Designing a minibinder for a Hymenobacter DUF4982 domain-containing protein

The surface this binder covers on its target, a DUF4982 domain-containing protein from Hymenobacter, consists of several strands and their neighbouring loops. The binder is a helical chain of 92 residues.

Target: MQVLDIIALSPQETFIVGYPDGSVKAGPWELRVNGEPVATVEVTGEAQLEAGRKGKLAPPRAVVCRGPVDKRAIDFTRDEVTLVRLG

Starting binder: NNYGGLSKGKFELLLKTLYDVLLAEFGDPAKAKRIQAAFKKVFQKLGKGDLEEILDFLMDPSKTASDKFIFAIAILRNNGVDIKEVLDLIEQ

All structures and effects on binding are computed, not measured, and reflect a prediction model's assessment of the interface. Each mutant is built on and compared with the incumbent, the best design so far. Edits always name binder residues.

1. Problem: The starting binder has no reliable pose from which to read contacts. What does S66K+N78A, in helix 4, do? Solution: The mutant comes out far ahead in the prediction and becomes the incumbent. K66 lies against target L9 and F15 and forms a salt bridge with target E13, while A78 rests on target P60. Charge pairing and a small nonpolar contact may both help.

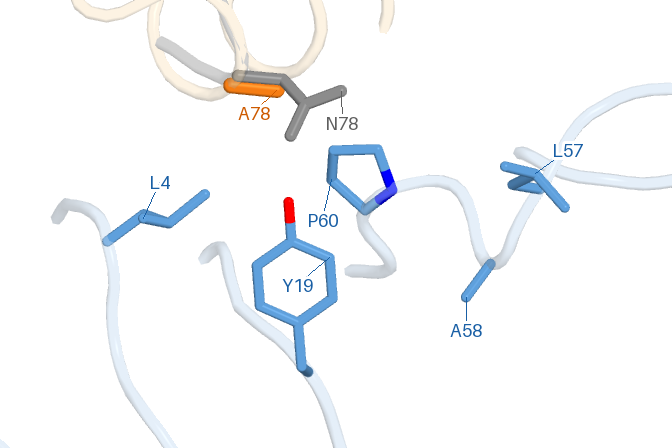
N78A near target L4, Y19, L57 and P60, with the old side chain gray, the new one orange and target residues blue. These views use one predicted model apiece and draw its polar contacts as dashes; the text follows the consensus of the predictions, so the two can differ.

2. Problem: Binder F57 contacts target L49, I70 covers target I7, F15 and L49, A78 meets target P60, and I90 grazes target I7 and L9. How does F57D+I70N+A78V+I90M fare? Solution: It falls far behind, with no dependable pose. Polar groups at 57 and 70 probably suit their nonpolar partners poorly, though no edit is tested alone.

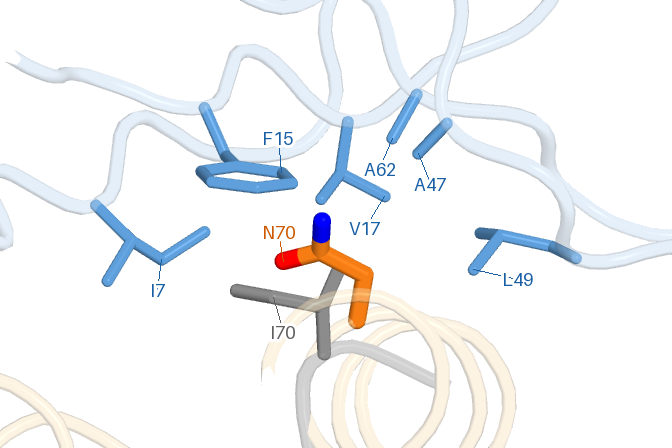
I70N, laid onto the incumbent's pose, near target I7, F15 and L49.

3. Problem: Binder E53, in helix 3, brushes target R53, and K66 pairs with target E13. What follows from E53P+K66M? Solution: The prediction puts it far behind and cannot place it reliably. Proline may disturb the helix, and methionine cannot form the salt bridge.

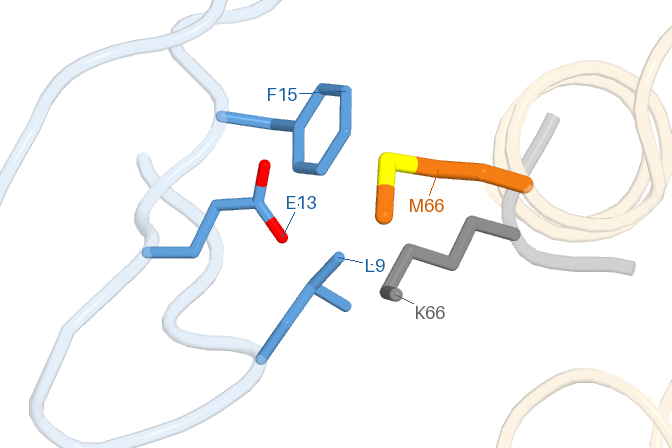
K66M beside target L9, E13 and F15.

4. Problem: Binder I70 and F71 touch target L49, R77 pairs with target D5, and E91, in helix 5, engages target K71 and the A8 backbone. What about I70L+F71E+R77W+E91L? Solution: This mutant lands far behind, its placement uncertain. Removing two salt bridges while putting a charge beside leucine is a plausible cause.

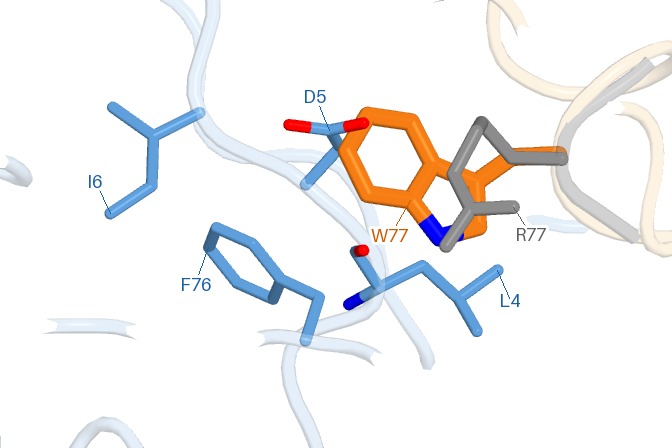
R77W, laid onto the incumbent's pose, near target L4, D5, I6 and F76.

5. Problem: Binder F57 and F71 both lean on target L49. Where does F57V+F71R stand? Solution: Far behind, and without a trustworthy pose. That loop leucine seems to prefer broad nonpolar neighbours to a small valine and a charged arginine.

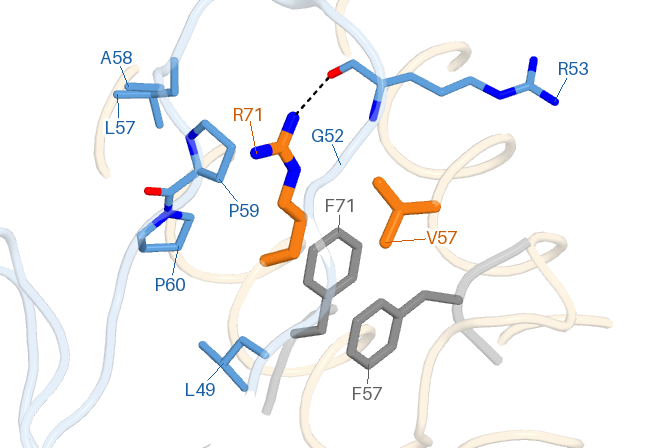
F57V+F71R near target L49, R53, L57 and P60.

6. Problem: Binder I70 sits among target I7, F15 and L49, and E91 pairs with target K71. What does I70E+E91Q do? Solution: It comes out far behind, and no clear pose emerges. Burying a carboxylate is probably costly, and glutamine gives up the charge pair.

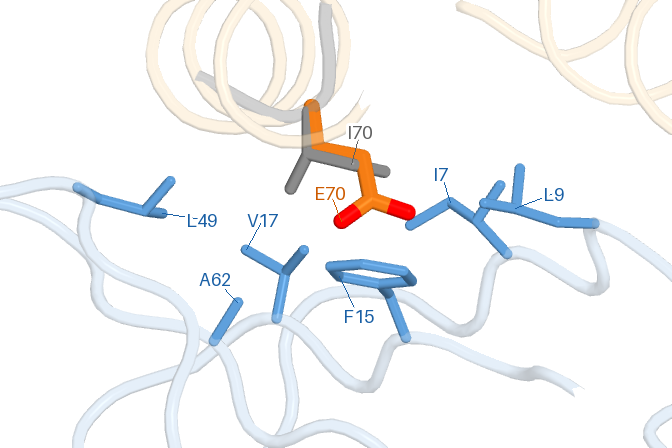
I70E, laid onto the incumbent's pose, near target I7, F15 and L49.

7. Problem: Binder I70 and F71 share target L49, I75 has no steady partner, and E91 meets target A8 and K71. How does I70V+F71L+I75W+E91Q compare? Solution: The prediction leaves it far behind, with its position unresolved. Smaller side chains may underfill the interface, although the bulky tryptophan or lost charge could also matter.

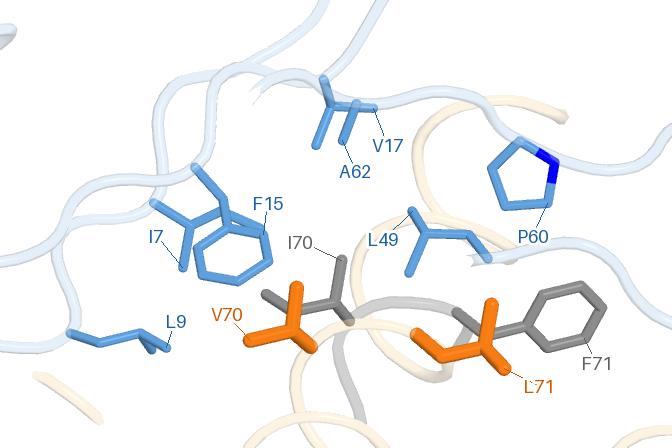
I70V+F71L near target I7, F15, L49 and P60.

8. Problem: Binder E53 only grazes target R53, while D67 touches target L49 and hydrogen-bonds to the Q48 backbone. What comes of E53D+D67N? Solution: It moves far ahead, and both edits are kept. D53 forms a salt bridge with target R53 and hydrogen bonds to the backbone of target K54 and G55. Binder D50 also pairs with R53. N67 still touches target L49, though I70 loses that contact. The shorter acid may fit the basic loop better, but D67N could contribute.

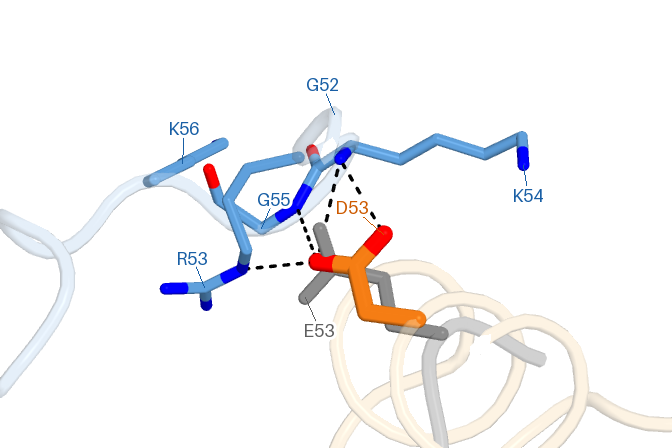
E53D beside target R53, K54 and G55.

9. Problem: Binder G9, in helix 1, has no steady target contact, and L87, in helix 5, touches target I7. What does G9E+L87V change? Solution: The prediction is about level, so the incumbent stays. V87 still reaches I7 and E9 finds no partner, which may explain the tie.

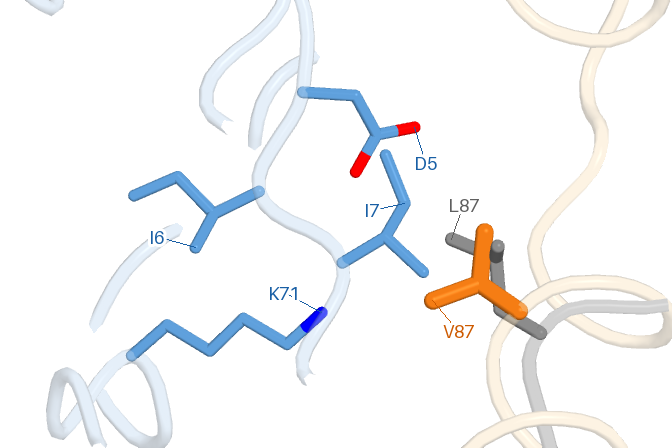
L87V near target D5, I6, I7 and K71.

10. Problem: Binder E25 lacks a steady contact, G49 skims target K54 and G55, F69 rests on target L9, and I73 on target I7. How does E25Q+G49D+F69I+I73A fare? Solution: It comes out ahead and takes over as incumbent. D49 lies against target K54, which now pairs with binder E52. Q25 and I69 graze L9, A73 grazes I7, and binder I70 gains contact with L9. A better hold on the loop may outweigh the lighter packing at 69 and 73.

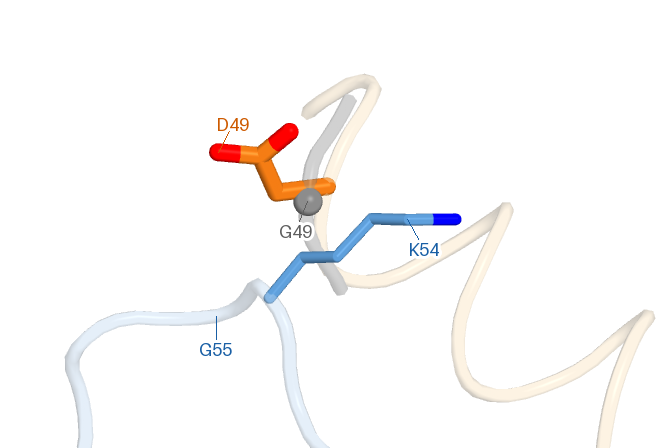
G49D beside target K54 and G55.

11. Problem: Binder E52 and K66 form salt bridges with target K54 and E13, respectively. What happens with E52W+K66W? Solution: The mutant drops far behind. W52 hardly reaches K54 and W66 keeps only a contact with target L9, suggesting that bulk cannot replace the two charge pairs.

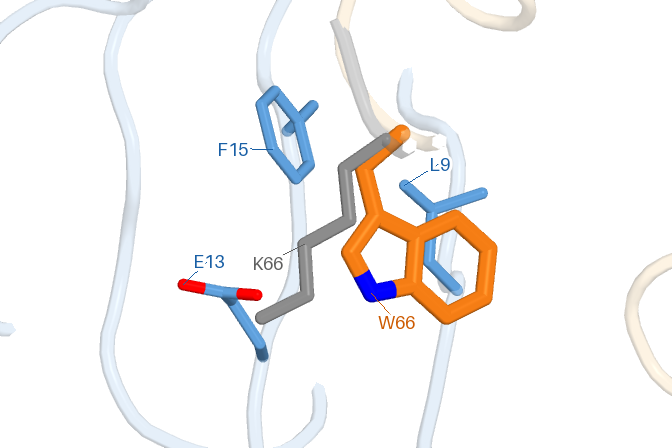
K66W beside target L9, E13 and F15.

12. Problem: Binder A74, in helix 4, sits on target P60, and E91 engages target A8 and K71. What about A74M+E91A? Solution: It finishes far behind. M74 reaches target V17, L49, P60 and R61, but A91 has no steady contact and binder I75 leaves P60. Losing E91's polar bonds, crowding by methionine, or both may be responsible.

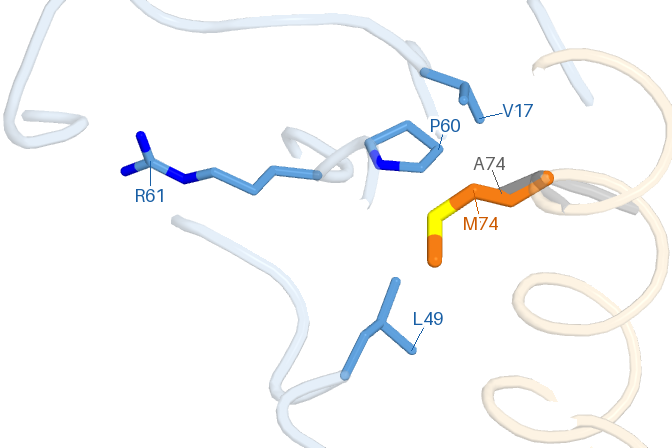
A74M among target V17, L49, P60 and R61.

13. Problem: Binder E52 pairs with target K54, loop residue K63 brushes target Q48 and E50, K66 pairs with target E13, and I70 covers target I7, L9, F15 and L49. Where does E52D+K63V+K66V+I70M land? Solution: Far behind in the prediction. D52 and M70 keep their partners, but V63 has none, V66 cannot pair with E13, and binder D56 loses its salt bridge to K54. The missing charge pairs are a likely cause.

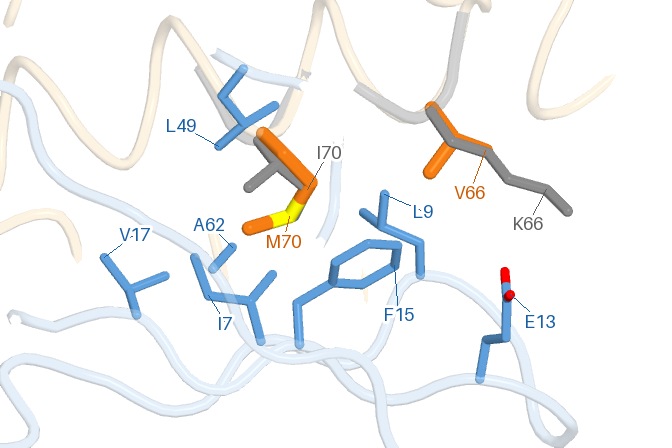
K66V+I70M near target I7, L9, E13, F15 and L49.

14. Problem: Binder D49 lies against target K54, and I90 against target L9. What does D49Y+I90W do? Solution: It comes out far behind. Both contacts survive, and W90 adds packing with target I7 and a hydrogen bond to the A8 backbone, so the contacts do not explain the result.

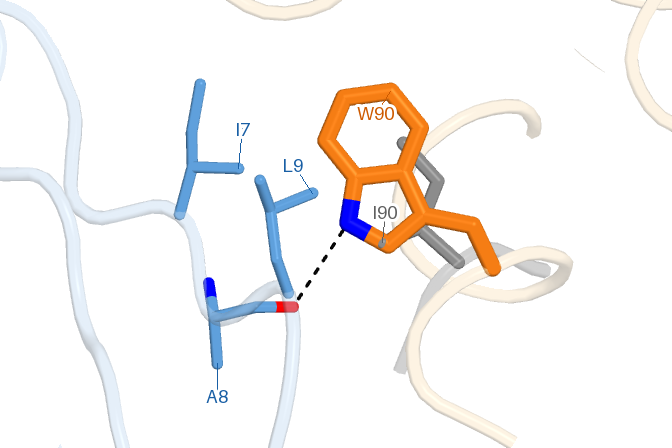
I90W beside target I7, A8 and L9.

15. Problem: In binder helix 3, D49 touches target K54 and D50 pairs with target R53. How does D49Q+D50Y compare? Solution: The prediction places it behind. Q49 has no steady contact, Y50 grazes target L57, and binder E52 and D53 lose their salt bridges. The acids appear to hold the loop as a group.

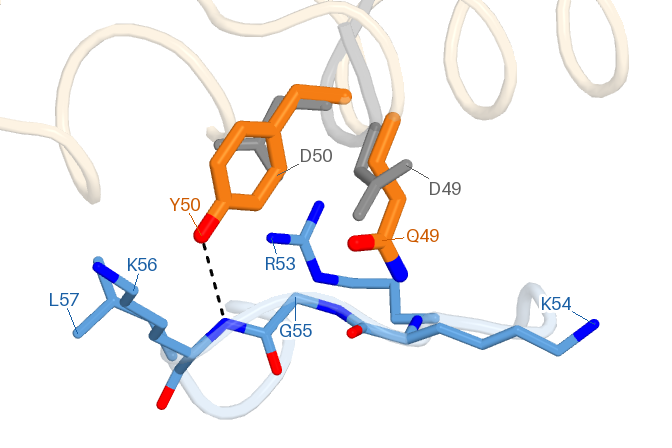
D49Q+D50Y near target R53, K54 and L57.

16. Problem: Binder I70 contacts target I7, L9, F15 and L49, and N79 touches target L57. What follows from I70R+N79Y? Solution: The mutant ends up far behind, with no reliable pose. Arginine is probably ill suited to such nonpolar surroundings, though the tyrosine may share the blame.

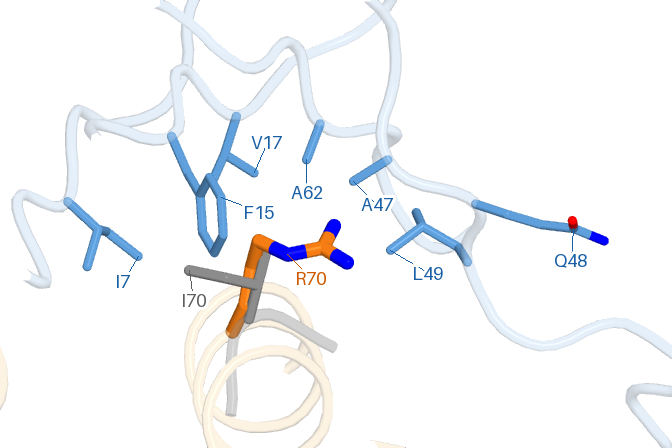
I70R, laid onto the incumbent's pose, near target I7, F15 and L49.

The best design in the prediction is mutant 10, which is far ahead of the start and has a confidently modelled interface. It carries E25Q+G49D+E53D+S66K+D67N+F69I+I73A+N78A.

Final binder: NNYGGLSKGKFELLLKTLYDVLLAQFGDPAKAKRIQAAFKKVFQKLGKDDLEDILDFLMDPSKTAKNKIIFAAAILRANGVDIKEVLDLIEQ

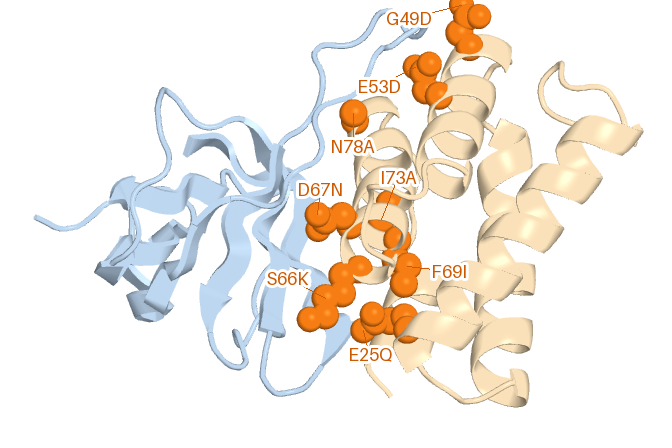
The final complex, with the target pale blue, the binder pale orange and side chains that differ from the start as orange spheres.

What does this target want from a binder? The predictions favor a nonpolar centre: binder I70 against target I7, L9, F15 and L49, binder F57 and F71 around L49, and small alanines at 74 and 78 against target P60. Binder position 87 appears to accept leucine or valine.

Around that centre they favor complementary charges. Binder acids at 49, 50, 52, 53 and 56 face target R53 and K54, with aspartate at 53 also reaching the loop backbone. Binder K66, R77 and E91 pair with target E13, D5 and K71, respectively.

The predictions argue against putting polar or charged groups in the centre, giving up salt bridges, and adding large aromatics merely to gain contacts. Every mutant that replaces I70 falls far behind, even with a similar side chain. Since each mutant combines edits, these preferences for individual positions remain inferences.